Interviewer: The target is a YdhG-like domain-containing protein from Actinomycetes.

Its sequence is: MHMTVIDDYLAGYDGEHRRLMDQLRALIEQLAPQAEQAMAWGMPTYKVNGNLVHFAAGKRHVGFYPGADGVALVAERADAMGLKRSKGAIQFPLDRPLPVELVTEVVRFRLEQQLAKRR

The starting minibinder, of 91 residues, is: PAEDIPPEVAERARRKARRIYEEAKKRGEDPSEDPFPGSSRAQMRKALKTLIAVVEDPEMRKYLQEALAEAGLEDEGDDFEFDEEFLKILE

Folding the sequences together gives this model.
Amino acid sequence: MHMTVIDDYLAGYDGEHRRLMDQLRALIEQLAPQAEQAMAWGMPTYKVNGNLVHFAAGKRHVGFYPGADGVALVAERADAMGLKRSKGAIQFPLDRPLPVELVTEVVRFRLEQQLAKRR
Amino acid sequence: PAEDIPPEVAERARRKARRIYEEAKKRGEDPSEDPFPGSSRAQMRKALKTLIAVVEDPEMRKYLQEALAEAGLEDEGDDFEFDEEFLKILE
Repeated sequence: MHMTVIDDYLAGYDGEHRRLMDQLRALIEQLAPQAEQAMAWGMPTYKVNGNLVHFAAGKRHVGFYPGADGVALVAERADAMGLKRSKGAIQFPLDRPLPVELVTEVVRFRLEQQLAKRR
Repeated sequence: PAEDIPPEVAERARRKARRIYEEAKKRGEDPSEDPFPGSSRAQMRKALKTLIAVVEDPEMRKYLQEALAEAGLEDEGDDFEFDEEFLKILE
């Protein structure tokens, strides 16, 4: 069996949480195929010279945790799209499509940061 | 509120915060590192908020606040009880 810790996490979800997290996982793995998969803070986590991004199911959303720099990069656009956010998180509502272009930009930015340094 | 933290809990929390911060400095101060492996997210939130409430050093507080944000634990409630299981997390 070739299960990862993120496969194990996802096995506990179905419905809209699962669908959205599957999309997010596929996008992250396409953009950062070198990333190590782990669990940190109780969340699926991708690592490249340290933490790259996390995600996790919330009550009525999927949380995306790209770090404060990643959130800051797209904060204005997230607000304009009506996405709730905090300093380190952006929430993706279950009743809307994954914002693929926003996620792509954030992951690429964070990957560049991580590749430029050692952890 | 944070002012209801018993003095002995506060002292233990300050020591834990110092240990976390000193370990982070060894690793280059990455707030993304999980200092409470094996704890539930509720316990992590309680621990971080307790540490933030008692720490006086602004740089340590900033680090802990960034960790809270990294972990997505910022927007939870504040009602905490300090039982023996929780005190072990501060060791």

Where do they meet?

Designer: Mainly at two target loops, one carrying W41 and the other S86, K87 and G88. All structures and binding effects here are inferred by computation, not measured.

Interviewer: The first step is D34->Y. This binder loop aspartate rests against target W41 and hydrogen-bonds to its backbone. Does the variant still hold on as well?

Designer: No, its predicted hold is far weaker, and no reliable pose emerges. The bulky ring may not fit where the short aspartate does.

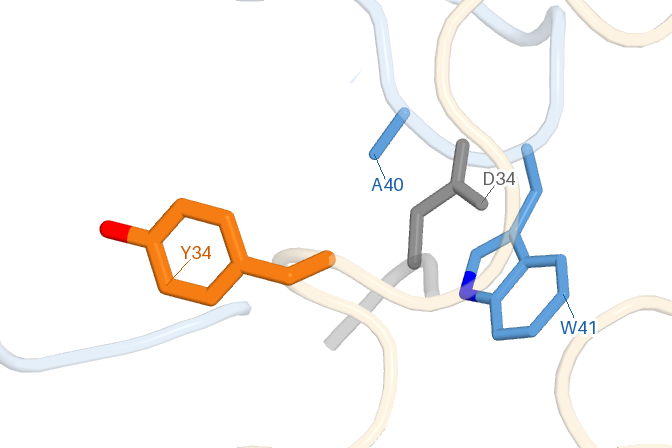
D34->Y overlaid on the earlier pose near target A40 and W41, with the old side chain gray, the new one orange and target residues blue. Dashes in these pictures mark polar contacts in a single prediction; only those that persist from model to model count as bonds in the text.

Interviewer: A69, in the binder's third helix, touches target K87. Would A69->I compromise the hold?

Designer: Unlikely; the predicted hold tightens, and this becomes the best design so far. Isoleucine also meets K87, probably covering more of the lysine's hydrocarbon stem.

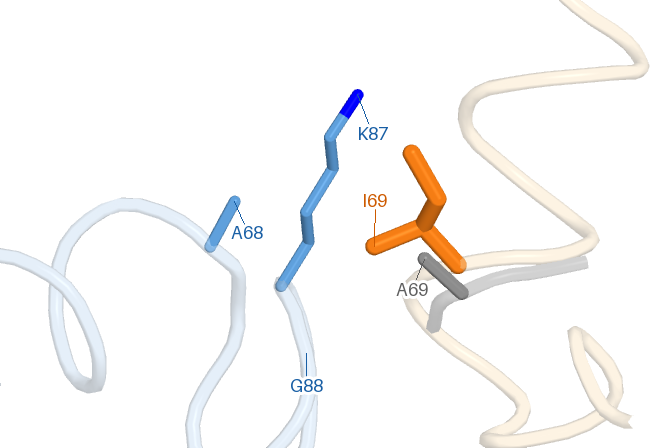
A69->I beside target A68, K87 and G88.

Interviewer: Is the binder improved by I69->F, enlarging that side chain against K87?

Designer: It appears not; predicted binding worsens, so isoleucine stays. Phenylalanine still reaches K87, but a flat ring may fit there less well than a branched chain.

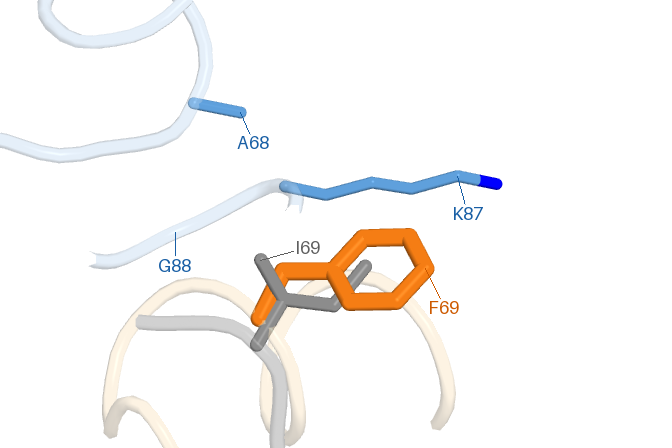
I69->F beside target A68, K87 and G88.

Interviewer: Binder loop residue E74 hydrogen-bonds to target S86. Does E74->R cost us anything?

Designer: Yes, predicted binding drops. Arginine gives up that bond and brings a positive charge close to target K87, which likely repels it.

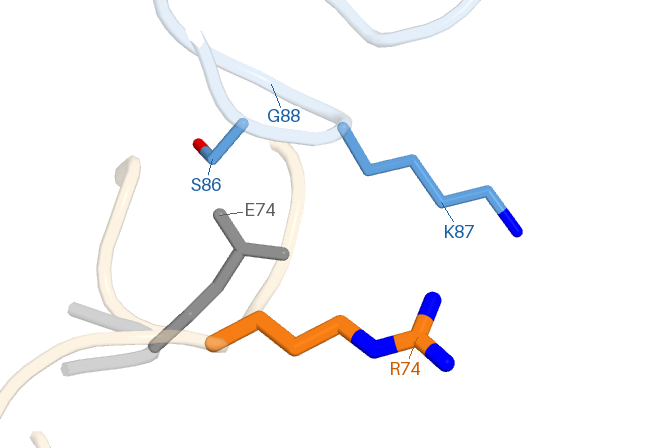
E74->R near target S86, K87 and G88.

Interviewer: R41, in the binder's second helix, hydrogen-bonds to the backbone of target W41 and lies against target M43. If built, would R41->L beat the best design so far?

Designer: Probably not; it is expected to fall short. Leucine only grazes W41, apparently lacking the reach and polar tip this spot needs.

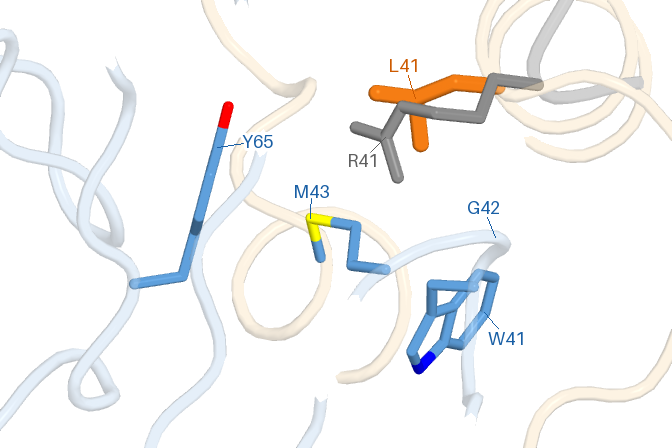
R41->L near target W41, G42, M43 and Y65.

Interviewer: A67, in the binder's third helix, sits against target W41. Does the A67->I variant hold on as well?

Designer: No, it is predicted to hold less well. Isoleucine touches W41 too, so the contacts don't explain the loss, though crowding is possible.

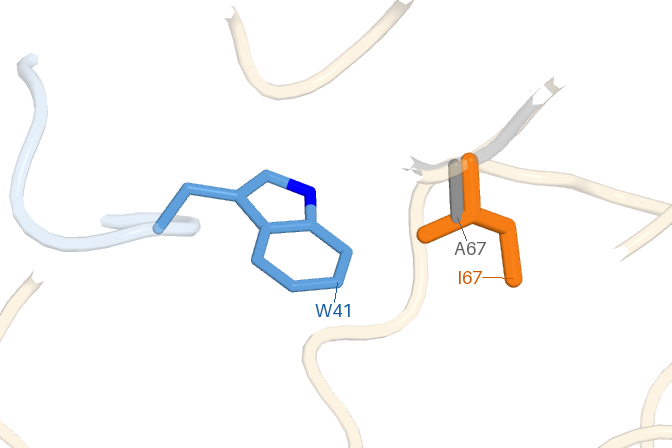
A67->I beside target W41.

Interviewer: Binder loop residue E33 just brushes target W41 and K47. Would E33->M compromise the hold?

Designer: Unlikely; the modelled hold stays about the same. Methionine only skims W41, probably too lightly to matter. We keep glutamate.

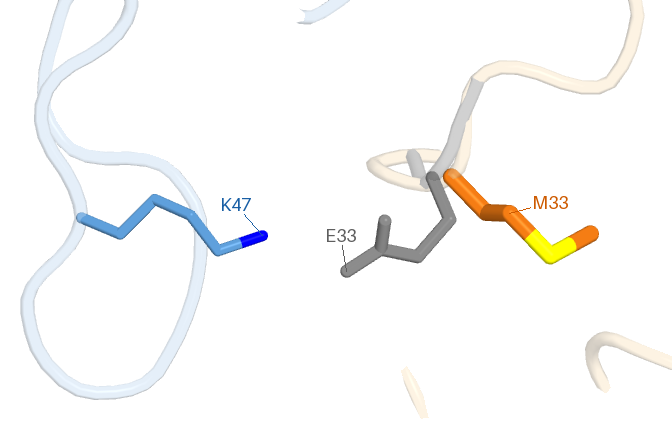
E33->M near target K47.

Interviewer: The binder's S32 backbone bonds to target W41, R41 meets W41 and M43, and loop residue G72 grazes target Y65. Is the binder improved by S32->F, R41->I and G72->F together?

Designer: It appears not; predicted binding is far worse, with no dependable pose. Losing arginine may contribute, as with leucine, but these changes can't be separated.

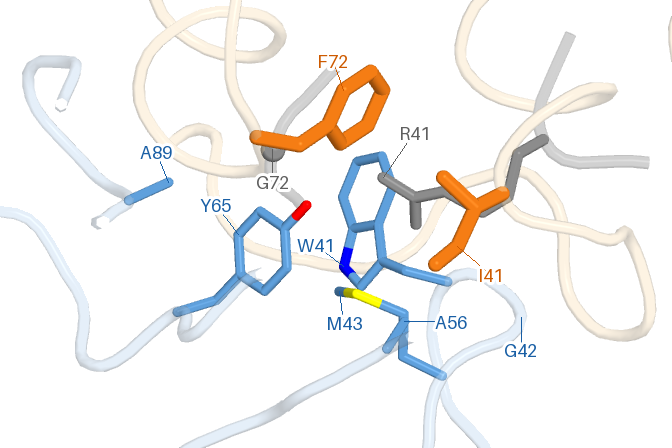
R41->I and G72->F near target W41, M43 and Y65.

Interviewer: On the binder, M44 in the second helix touches target W41, E70 in the third bonds to target N51 and H54, and E74 bonds to S86. Do M44->K, E70->A and E74->D cost us anything?

Designer: No cost is predicted, but no gain, so they aren't kept. Lysine still touches W41, alanine loses both bonds, and aspartate bonds to S86 and the backbone of K87 and G88. Binder R41 shifts from W41 to Y65. Gains may be offsetting losses.

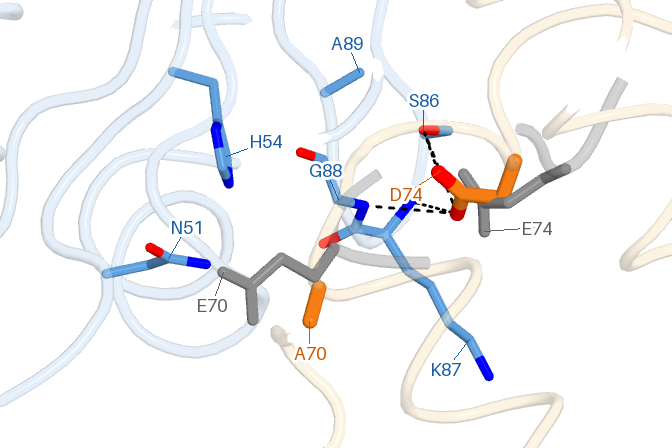
E74->D and E70->A near target N51, H54, S86, K87 and G88.

Interviewer: Binder D34 touches target A40 and W41, L48 in the second helix touches W41, and E70 bonds to N51 and H54. Would a variant with D34->L, L48->R and E70->K beat the best design so far?

Designer: Probably not; it is predicted to fall far short, without a trustworthy pose. Losing the aspartate or adding positive charge around the tryptophan could be responsible, but no change is isolated.

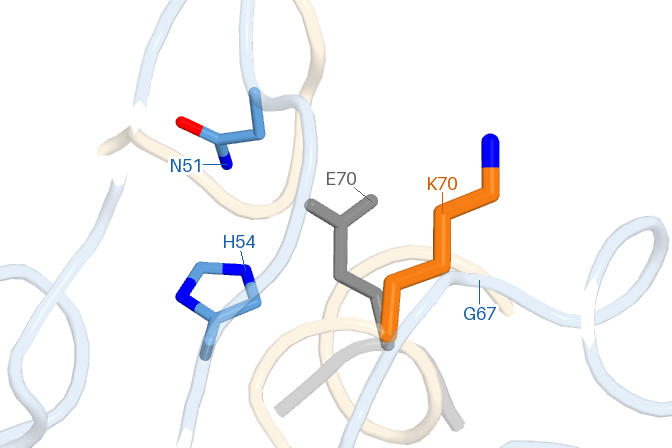
E70->K overlaid on the earlier pose near target N51, H54 and G67.

Interviewer: E91, at the binder's tail, has no lasting target contact. Does the E91->D variant hold on as well?

Designer: Yes, about as well in the predictions, presumably because aspartate also stays clear of the target. Glutamate remains.

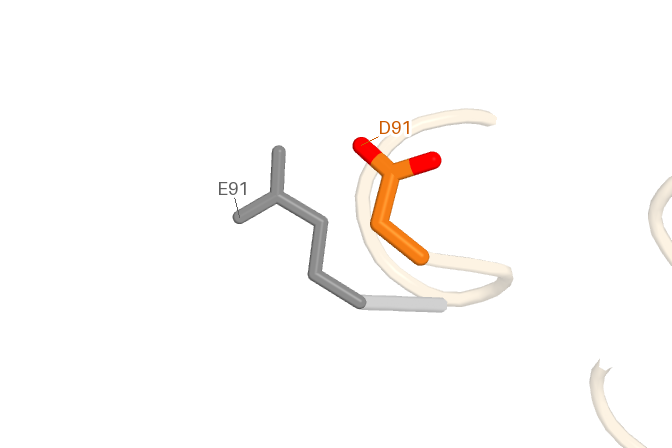
E91->D, with no target residue close enough to draw.

Interviewer: Binder loop residue F36 leans on target W41. Would F36->Y compromise the hold?

Designer: Yes, a weaker hold is expected. Tyrosine makes no steady target contact; perhaps its hydroxyl suits this nonpolar spot poorly and displaces the ring.

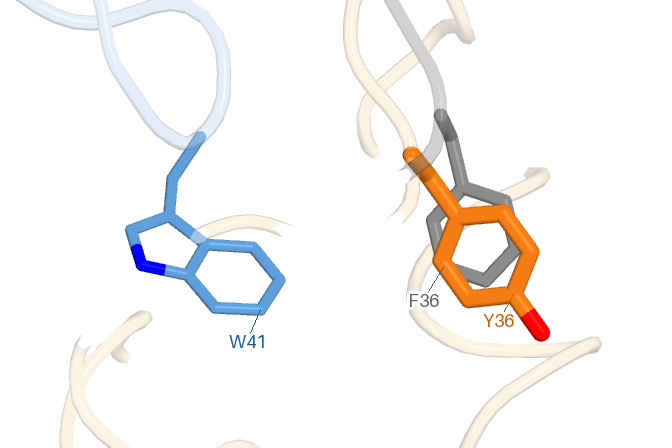
F36->Y near target W41.

Interviewer: Back to binder E33, at the fringe of W41 and K47. Is the binder improved by E33->N?

Designer: It appears not; predicted binding hardly moves, so E33 stays. Asparagine only brushes target W41 and N51, again suggesting a tolerant position.

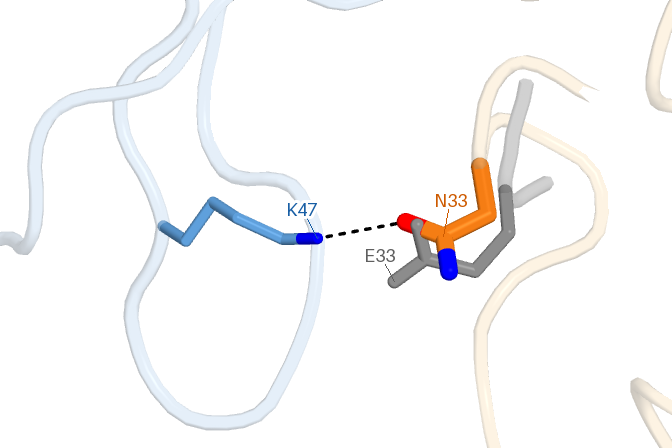
E33->N near target K47.

Interviewer: Binder I69 rests on target K87. Does I69->V cost us anything?

Designer: No, computed binding holds, though we keep isoleucine. Valine maintains the contact, so a smaller branched chain seems enough. Binder D34 also loses its bond to W41 without evident harm.

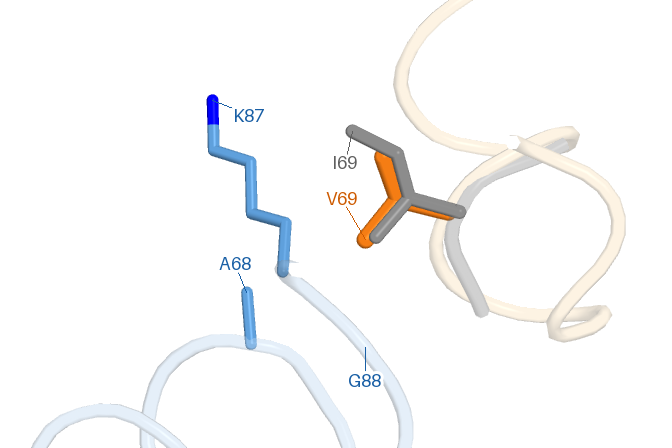
I69->V beside target A68, K87 and G88.

Interviewer: Binder R41 bonds to the target's W41 backbone and touches M43. If built, would R41->Q beat the best design so far?

Designer: Probably not; its predicted binding falls short. Glutamine keeps M43 and hydrogen-bonds to target Y65 instead of W41. Polarity alone seems insufficient, so arginine's length or charge may matter.

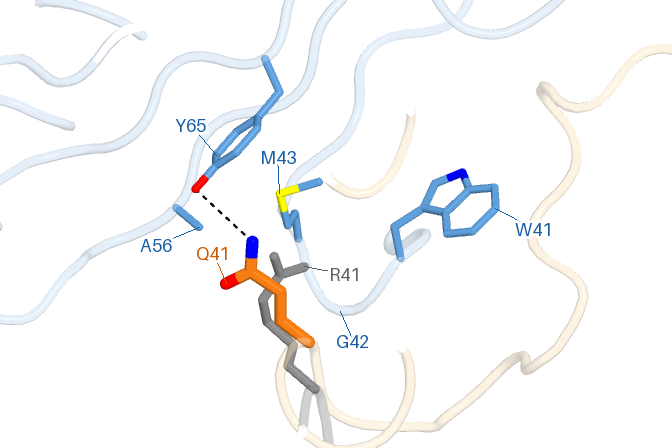
R41->Q near target W41, M43 and Y65.

Interviewer: In the binder's loops, D34 and P35 lie against target W41, while E74 bonds to S86. With D34->V, P35->M and E74->T, does it hold on as well?

Designer: No, the predicted hold is much weaker and the pose uncertain. Replacing aspartate and rigid proline may reshape their loop, though the threonine could contribute too.

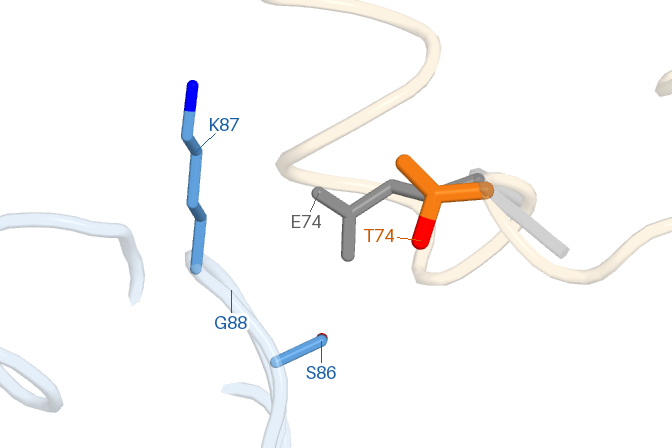
E74->T overlaid on the earlier pose near target S86, K87 and G88.

Interviewer: Binder M44 presses against target W41. Would M44->I compromise the hold?

Designer: Unlikely; the modelled hold tightens, making this the best design so far. Isoleucine keeps the contact and, being less flexible, may seat the tryptophan better. Binder R41 switches from W41 to Y65, while E70 and E74 lose their bonds to H54 and S86, so contacts alone don't explain the gain.

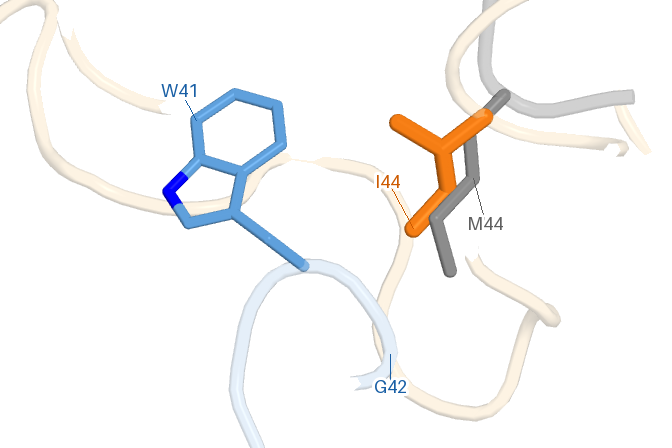
M44->I beside target W41 and G42.

Interviewer: Binder loop residue S39 grazes target G42. In the second helix, K46 has no steady contact and L48 touches W41. Is the binder improved by S39->L, K46->A and L48->V?

Designer: It appears so; predicted binding improves, and all three are kept. L39 only brushes G42, V48 skims W41, and A46 stays clear. The benefit may be indirect: R41 returns from Y65 to the W41 backbone, and E74 bonds to S86 and the G88 backbone. No single change can take the credit.

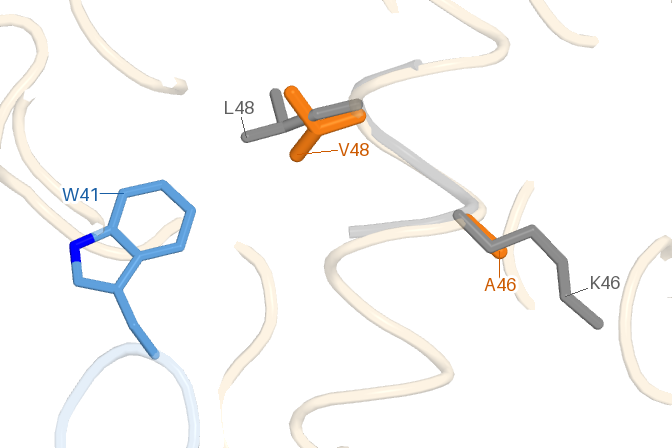
L48->V and K46->A, shown with target W41.

Interviewer: Binder E74 now nestles against the target loop, bonding to S86 and the backbone of K87 and G88. Does E74->W cost us anything?

Designer: Yes, a great deal of predicted binding is lost. Tryptophan finds no steady contact and probably can't replace a carboxylate that accepts hydrogen bonds. New contacts elsewhere, including a salt bridge from binder D30 to target K117, don't compensate.

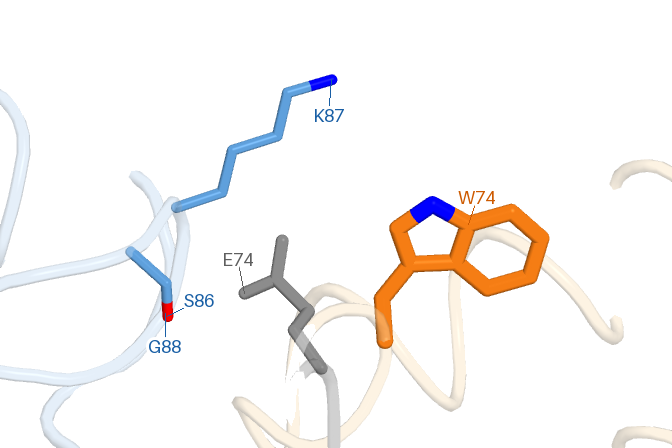
E74->W near target S86, K87 and G88.

Interviewer: Which design is best overall?

Designer: The one carrying A69->I, M44->I, S39->L, K46->A and L48->V. It is predicted to bind far better than the start, with a confidently modelled interface.

Its sequence is: PAEDIPPEVAERARRKARRIYEEAKKRGEDPSEDPFPGLSRAQIRAAVKTLIAVVEDPEMRKYLQEALIEAGLEDEGDDFEFDEEFLKILE

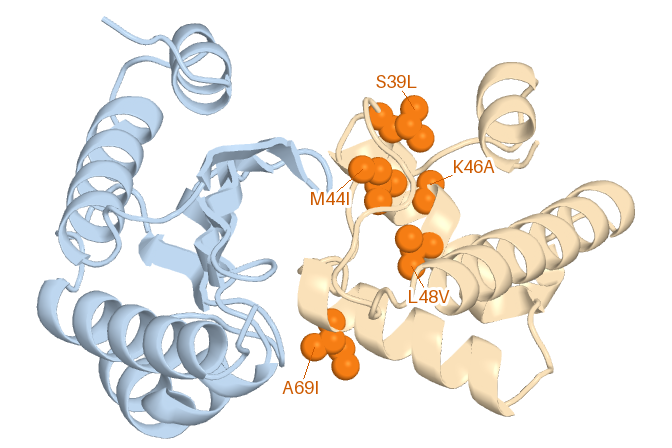
The final complex, with the target pale blue, the binder pale orange and side chains that differ from the start as orange spheres.

Interviewer: What does this target want from a binder?

Designer: The predictions favor a snug, mostly nonpolar surround for target W41, supplied by binder P35, I44, A71 and L73, with S32, D34 and R41 adding hydrogen bonds. They favor keeping arginine at binder position 41, phenylalanine at 36 and alanine at 67.

At the other target loop, they favor isoleucine or valine at binder position 69 against K87, and an acidic side chain at 74 for S86 and the neighboring backbone. Binder E33 and D78 add salt bridges to target K47 and K59, although position 33 seems tolerant.

They disfavor phenylalanine at 69 and arginine or tryptophan at 74. Replacing D34 also looks risky: every variant lacking it loses a reliable pose, though only tyrosine is tried alone.